A tryptophan sits on a strand of the PDZ domain of bovine harmonin, offering a broad aromatic face in a site otherwise made up of charged side chains, small hydrophobic patches and glycine loops. The binder facing it is an antibody Fv. All the structures and binding effects described here are computational predictions, with no experimental measurements behind them.

Target sequence: DVRLLRVKKEGALDLALEGGVDSPIGKVVVSAVYEGGAAERHGGIVKGDEIMAINGKIVTDYTLAEAEAALQKAWNQGDWIDLVV

Starting Fv: VH: EVQLVQSGAEVKKPGASVKVSCKASGYTFTDQEMSWVRQAPGQRLEWMGYIDLDDGYTKYNEKFTGRVTITRDTSASTAYMELSSLRSEDTAVYYCARRSDDYKKNKSGVLDYWGQGTLVTVSS VL: DIQMTQSPSSLSASVGDRVTITCRASQDILNLLNWYQQKPGKAPKLLLYYASNLASGVPSRFSGSGSGTDYTLTISSLQPEDFATYFCQQFLDSRWTFGGGTKVEIK

A model of the two together, with the target as the first chain:
């Protein structure tokens, strides 16, 4: 199910991605949510979720590298990030 | 039954501040976030900001940053919105609205219950 | 910001009419769209969420459809209590924006 999650910037994000349009998976997915990180603490995101948008930017056509760059840029910009998964 | 009851209408002069209250009942207050939305006469709704009622964390629409403060008193099940340095263009009905947790407990922008609104009139 | 454009801005209809209201987003919003009803002097009331899901207590004559940038609210047989203004709202990110509204008036 598609949903908007807000991840507060408290320490490291600790969210790993895999896939991308340039992969057999064809979409950007969560490969891990590390214990103690912001993604785990705010809930709602689990391994296997597709990342569909980051701060209102749709990333469904992104390579893994592009999605990782977008995630890092969004994380660096404010007090939280908006993820659509 | 969920209810959000707001404080009464206010008339203010330019430069003053207004603080609107929103008392919640019929659910566990801290389980939901609360948003504030305003509607100037004949205009579209405009989101102002929200508060996470559990920990007090706030986020504001950048248009209002520096002038809006959203707070809560968990013991009174009441959220507050204060808007400072009022101008005539701030004349509007101000609503509180709670986030729905209807689907999978996401923290999305679905606003399922709204207060009755508080008219704030700013006139010189 | 994601711009939400509603059409028409107003319409006149009779009880029993089928009414269709559209909402267009300036970009794909992934069905993250809600519809609200607002009667004069009253707060908005949630009608539909996620483009097509009826909120609790909303009559089945209301339905929603659409995808991508184009979304539609339909009232299959207009009732006297449906004369109101209807707004869409997107929530692709936390910078929520609302449509300008569609006022449905009695003919």
């Amino acid at each position: 199910d598609v949903r908007l999650l807000r991840v507060k910037k408290e320490g490291a994000l600790d969210l790993a991605l895999e896939g991308g349009v340039d992969s057999p998976i064809g979409k950007v997915v969560v490969s891990a949510v590390y214990e103690g990180g912001a993604a785990e603490r705010h809930g709602g995101i689990v391994k296997g979720d597709e990342i569909m948008a980051i701060n209102g930017k749709i990333v469904t056509d992104y390579t893994l590298a592009e999605a990782e760059a977008a995630l890092q840029k969004a994380w660096n910009q404010g007090d939280w990030i908006d993820l659509v998964v | 039954e969920v209810q959000l009851v707001q404080s009464g209408a206010e008339v203010k002069k330019p430069g003053a501040s207004v603080k609107v209250s929103c008392k919640a009942s019929g659910y566990t207050f801290t389980d939901q976030e609360m948003s504030w939305v305003r509607q100037a006469p004949g205009q579209r709704l405009e989101w102002m900001g929200y508060i996470d009622l559990d920990d007090g964390y706030t986020k504001y629409n950048e248009k209002f940053t520096g002038r809006v403060t959203i707070t809560r008193d968990t013991s009174a099940s009441t959220a507050y919105m204060e808007l400072s340095s009022l101008r005539s263009e701030d004349t509007a009905v101000y609503y509180c609205a709670r986030r729905s947790d209807d689907y999978k407990k996401n923290k999305s922008g679905v606003l399922d219950y709204w207060g009755q609104g508080t008219l704030v009139t700013v006139s010189s | 910001d994601i711009q939400m454009t509603q059409s028409p801005s107003s319409l006149s209809a009779s009880v029993g009419d089928r009414v269709t209201i559209t909402c267009r987003a300036s970009q794909d919003i992934l069905n993250l769209l809600n519809w609200y009803q607002q009667k004069p002097g009253k707060a908005p009331k949630l009608l539909l969420y996620y483009a097509s899901n009826l909120a609790s207590g909303v009559p089945s004559r209301f339905s929603g459809s659409g995808s991508g940038t184009d979304y539609t609210l339909t009232i299959s047989s207009l009732q006297p209590e449906d004369f109101a203004t209807y707004f869409c709202q997107q929530f692709l990110d936390s910078r929520w924006t609302f449509g300008g509204g569609t006022k449905v008036e009695i003919k």

Binder residues are marked HC (heavy chain) or LC (light chain) and numbered sequentially along each chain. Unmarked residues belong to the target.

In the starting model, that tryptophan, Trp80, lies against HC Tyr50, HC Tyr57 and HC Lys59. Nearby, HC Glu33 forms a salt bridge with Arg6, while HC Asp52 and HC Asp55 pair with Lys8. The light chain covers a more hydrophobic stretch that includes Val2, Leu4, Met52, Ile58 and Val84. Each variant is compared with the reference, the best design so far.

## HC K104F and LC L32P

Together, HC K104F and LC L32P are predicted to destabilize the complex severely, and no reliable binding pose emerges. HC Lys104, in CDR-H3, has no lasting target contact in the reference, whereas LC Leu32, in CDR-L1, rests on Val2 and Val84. Proline could remove that packing and distort the loop, although the pair cannot be separated here.

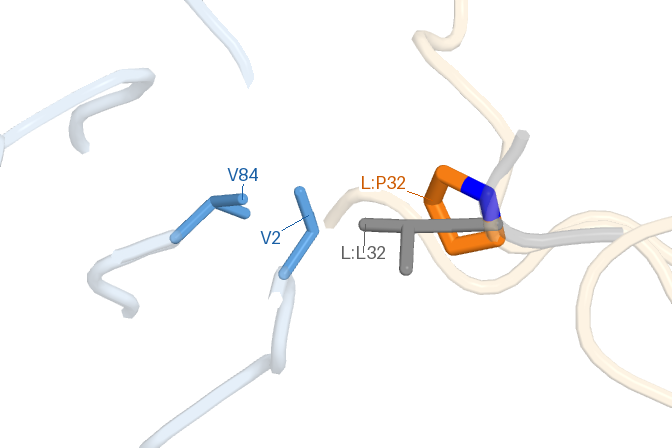
LC L32P laid onto the reference pose near Val2 and Val84, with the old side chain gray, the new one orange and target residues blue. These views use one predicted model apiece and draw its polar contacts as dashes; the text goes by what most predictions agree on, which may be fewer bonds.

## HC D101L

With HC D101L, the modelled interface improves, and this variant becomes the reference. Neither side chain at this CDR-H3 position touches the target consistently, so the effect is probably indirect.

The pose shifts: HC Tyr103 now meets Leu5 and hydrogen-bonds to the His42 backbone, and HC Asp54 gains a salt bridge with Lys8. Meanwhile, LC Asp93 draws away from Gly56 and Asp82, and LC Ser94 loses a backbone hydrogen bond to Asp82. Trading a charge for a hydrophobic group may let the loop settle differently.

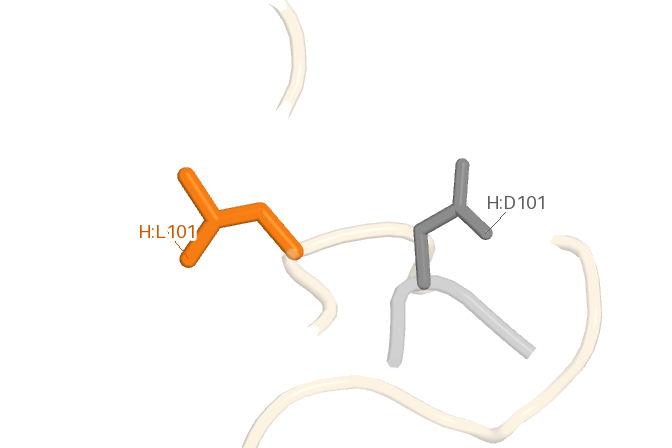
HC D101L, with the old binder laid onto the new pose and no target residue close enough to be drawn.

## LC D93K

LC D93K is predicted to be very harmful, leaving the Fv without a dependable pose. The CDR-L3 aspartate only grazes Gly56, so lost contacts hardly explain this. A longer, positive side chain might be unwelcome near Lys57, or it might unsettle the loop.

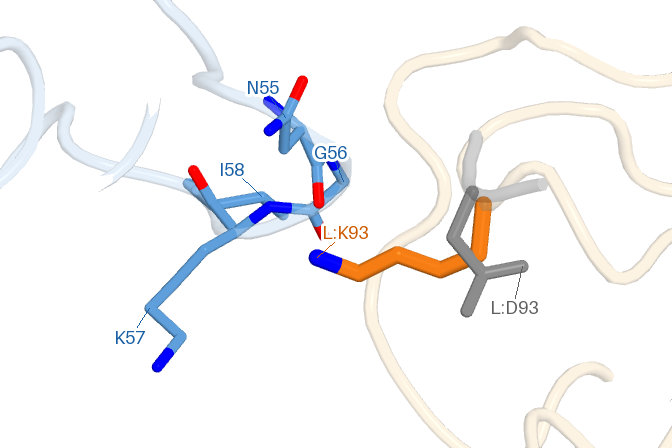
LC D93K laid onto the reference pose beside Asn55, Gly56, Lys57 and Ile58.

## HC R99I

Predicted affinity falls with HC R99I. The CDR-H3 arginine sits close to Arg6, an apparent repulsion that isoleucine removes. But isoleucine finds no contact of its own, and although HC Glu33 gains packing against Arg6, HC Tyr103 loses its hold on the His42 backbone, Gly43 and Gly44. The arginine may therefore help position its loop, and it stays.

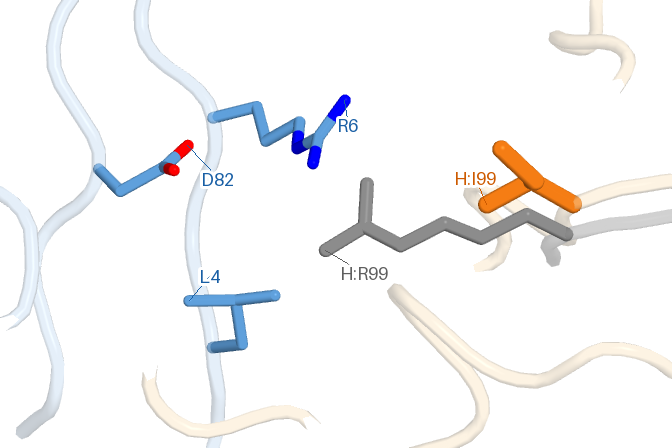
HC R99I with Leu4, Arg6 and Asp82.

## LC Y50H

The modelled interface deteriorates with LC Y50H. This CDR-L2 tyrosine lies along Val2 and Arg3 and hydrogen-bonds to the Leu4 backbone. Histidine merely brushes Val2, probably because it lacks the reach to do both jobs. Elsewhere, LC Gln27 gains a hydrogen bond to the Gly56 backbone, but the HC Asp54 salt bridge and the HC Tyr103 hydrogen bond disappear.

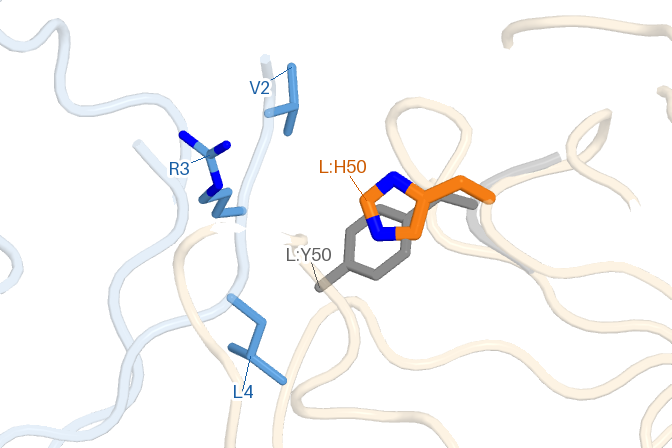
LC Y50H with Val2, Arg3 and Leu4.

## HC N106H

HC N106H makes predicted affinity fall sharply. Locally it looks like a gain, since histidine packs against Arg3 where the CDR-H3 asparagine scarcely reaches it. However, HC Tyr103 lets go of Leu5 and the His42 backbone, HC Asp54 parts from Lys8, and HC Asp55 ends up near the like-charged Glu10. The new contact, along with added packing on Lys8 and Trp80, seems to come at the expense of the wider fit.

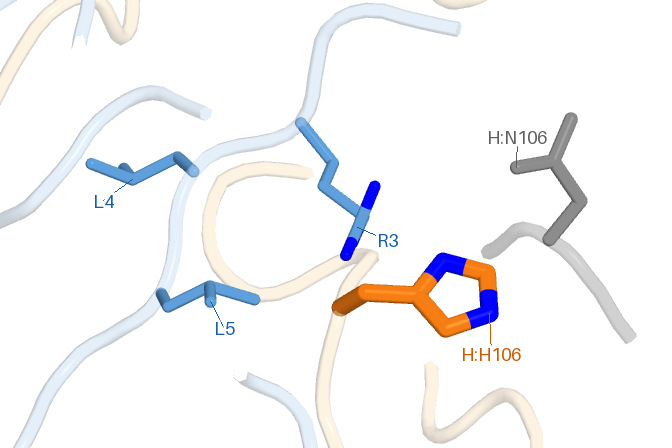
HC N106H near Arg3, Leu4 and Leu5, with the old binder laid onto the new pose.

## HC Y103W

HC Y103W is predicted to stabilize the complex and is carried forward. Tryptophan covers the same patch as tyrosine, formed by Leu5, His42, Gly43 and Gly44, but gives up the hydrogen bond to the His42 backbone. Glycines leave the backbone exposed, and a broad, flat ring plausibly suits that surface well enough to repay the loss.

HC Leu101 also comes to rest on Arg6 as HC Tyr50 leaves it, and LC Ser94 meets Trp80. These gains come with HC Asp55 moving close to the like-charged Asp79.

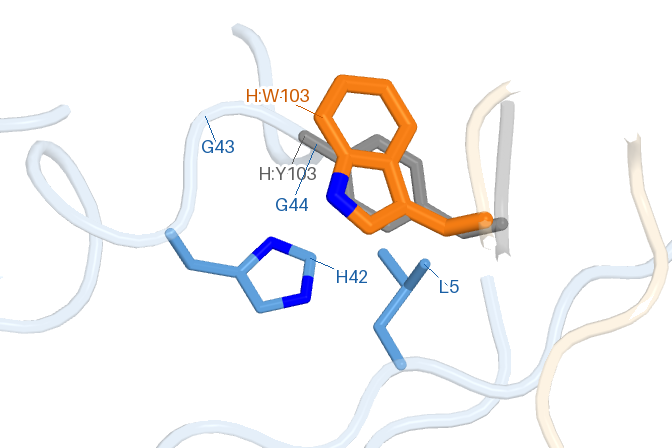
HC Y103W with Leu5, His42, Gly43 and Gly44.

## LC S94T

With LC S94T, the modelled interface deteriorates badly. The CDR-L3 serine lies against Trp80, while threonine makes no lasting contact and the pose shifts. A single added methyl group, branching right beside the backbone, may be more than this spot can accommodate.

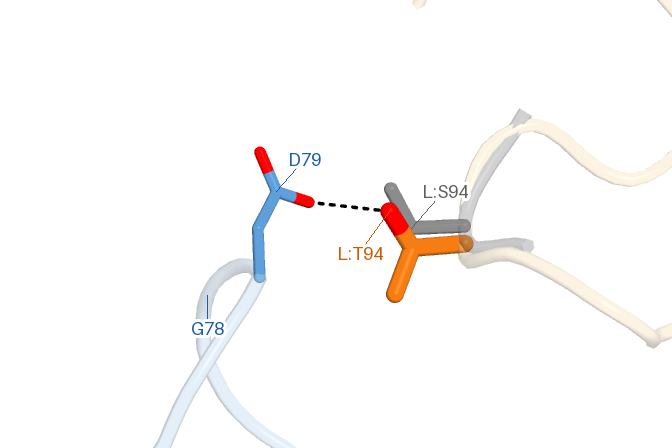
LC S94T with Gly78 and Asp79, the old binder laid onto the new pose.

## HC W103Y and K107L, LC N31K and D93S

Combining HC W103Y, HC K107L, LC N31K and LC D93S is predicted to be highly damaging, and no convincing pose remains. HC Lys107 has no steady partner in the reference, and LC Asn31 and LC Asp93 only skim Val2 and Gly56, respectively. Restoring tyrosine undoes an earlier gain, but tyrosine supported a pose before, so the other substitutions probably contribute.

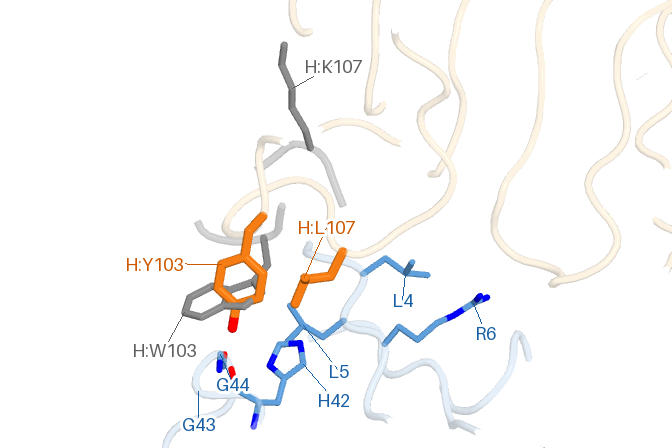
HC W103Y and HC K107L laid onto the reference pose near Leu4, Leu5, Arg6, His42, Gly43 and Gly44.

## HC D52Q and K107L

Predicted affinity rises with HC D52Q and HC K107L, and both enter the reference. In CDR-H2, HC Asp52 pairs with Lys8 but also sits near the negative Asp79. Glutamine keeps a hydrogen bond to Lys8 without that repulsion. Neither residue at HC position 107 holds a target contact, though LC Phe91 gains packing on Leu4. Either substitution could be responsible.

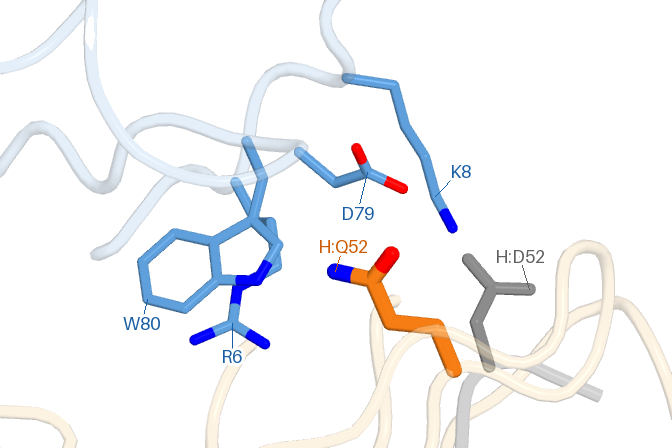
HC D52Q with Arg6, Lys8, Asp79 and Trp80.

## HC Q52D, Y57F and W103T, LC D28W

The set of HC Q52D, HC Y57F, HC W103T and LC D28W is predicted to destabilize the complex greatly, with no trustworthy pose. In the reference, HC Gln52 bonds to Lys8, HC Tyr57 lies on Gly78, Asp79 and Trp80, and LC Asp28 touches Ile58. Threonine is too small to cover the patch under HC Trp103, making it a natural suspect, but the bulky new light-chain tryptophan could also interfere.

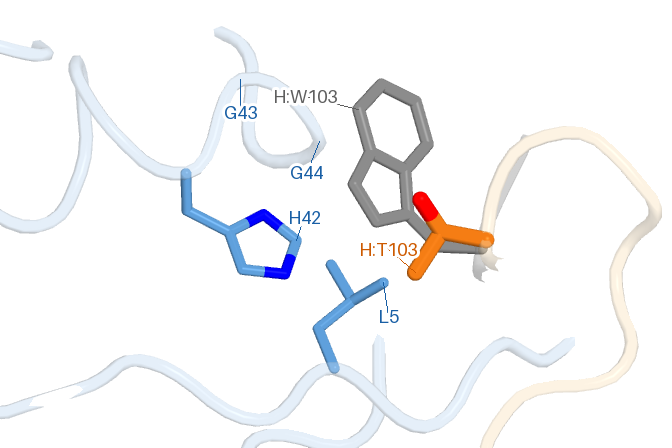
HC W103T laid onto the reference pose beside Leu5, His42, Gly43 and Gly44.

## HC Q52D and D54K, LC A55Q and W96F

HC Q52D, HC D54K, LC A55Q and LC W96F are predicted to be helpful as a group, and all are kept. The restored HC Asp52 regains both its salt bridge with Lys8 and its proximity to Asp79. HC Lys54 gives up the aspartate's bridge to Lys8 and finds no steady partner. Neither light-chain position contacts the target consistently, before or after.

One reading is that CDR-H2 does better with less crowded negative charge, which would also fit the earlier glutamine result. No variant isolates that effect.

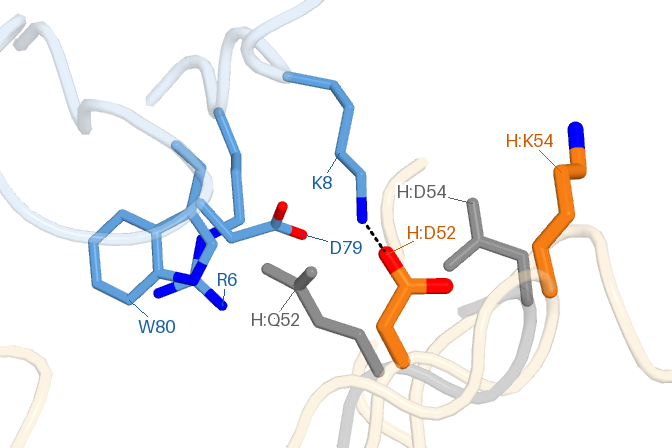
HC Q52D and HC D54K with Arg6, Lys8, Asp79 and Trp80.

## HC E33W

HC E33W causes a steep fall in predicted affinity, and the model no longer settles on a pose. The CDR-H1 glutamate both packs against Arg6 and forms a salt bridge with it. Tryptophan can stack on arginine in principle, but here it removes the complementary charge and probably adds too much bulk.

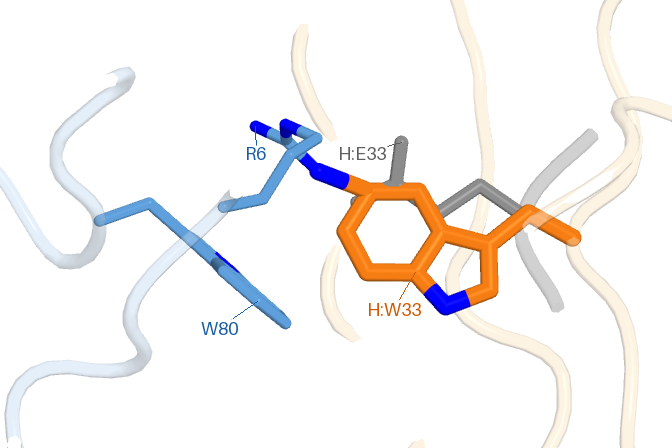
HC E33W with Arg6 and Trp80.

## HC Y57F

On its own, HC Y57F is predicted to be harmless but no help, so the reference keeps tyrosine. Phenylalanine stays against Asp79 while losing contact with Trp80. The hydroxyl appears dispensable, which suggests that this substitution was not the main problem in the earlier combination.

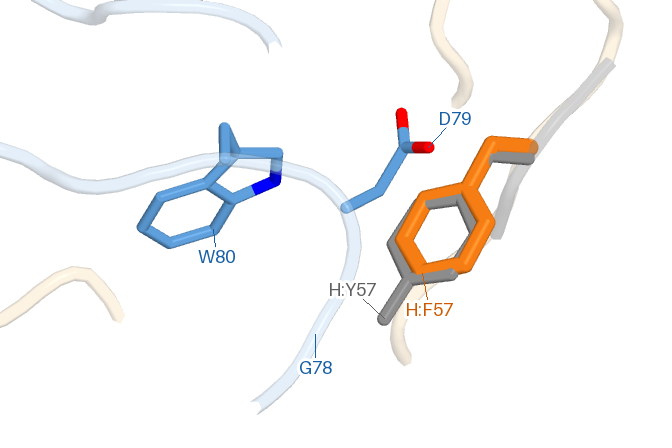
HC Y57F with Gly78, Asp79 and Trp80.

## LC L30H

LC L30H is predicted to do serious harm, and no credible pose is found. This CDR-L1 leucine nestles against Met52, Ile58 and Val84. A rigid, polar histidine ring is likely a poor match for such a hydrophobic patch.

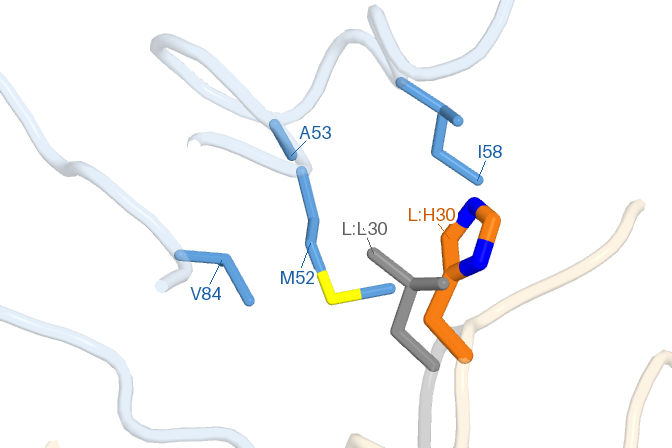
LC L30H laid onto the reference pose beside Met52, Ala53, Ile58 and Val84.

## What the predictions favor

The best design overall carries HC D54K, D101L, Y103W and K107L, together with LC A55Q and W96F. Its modelled interface is confidently placed and greatly improved over the start.

Final Fv: VH: EVQLVQSGAEVKKPGASVKVSCKASGYTFTDQEMSWVRQAPGQRLEWMGYIDLKDGYTKYNEKFTGRVTITRDTSASTAYMELSSLRSEDTAVYYCARRSLDWKKNLSGVLDYWGQGTLVTVSS VL: DIQMTQSPSSLSASVGDRVTITCRASQDILNLLNWYQQKPGKAPKLLLYYASNLQSGVPSRFSGSGSGTDYTLTISSLQPEDFATYFCQQFLDSRFTFGGGTKVEIK

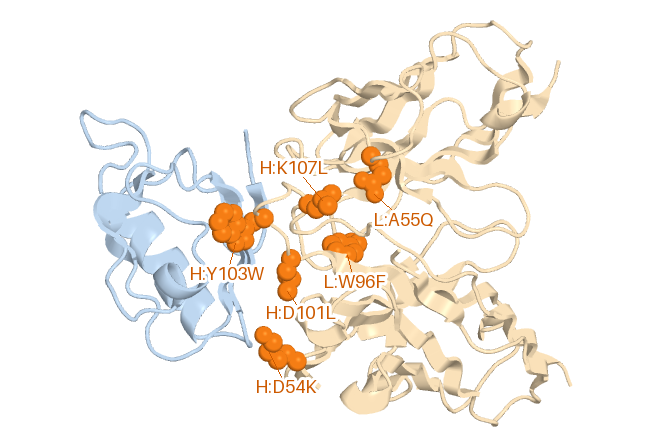
The final complex, with the target pale blue, the binder pale orange and side chains that differ from the start as orange spheres.

The predictions favor acidic partners for the target's basic strand: HC Glu33 for Arg6, and HC Asp52 and HC Asp55 for Lys8. Further negative charge in CDR-H2 seems unnecessary with Asp79 so close. Trp80 is flanked by aromatic rings at HC positions 50 and 57 and a small serine at LC position 94.

In CDR-H3, the models prefer leucine to aspartate at HC position 101 and a broad tryptophan at HC position 103, over Leu5 and the stretch from His42 to Gly44. On the light chain, LC Leu30 and LC Leu32 cover the hydrophobic surface around Val84, while LC Tyr50 reaches the Leu4 backbone.

The changes to avoid are a polar ring at LC position 30, a shorter ring at LC position 50, lysine at LC position 93, branching at LC position 94 and a bulky neutral replacement for HC Glu33. HC Arg99 and HC Asn106 also look best left alone, since a tidier local contact at either comes with predicted losses across the interface.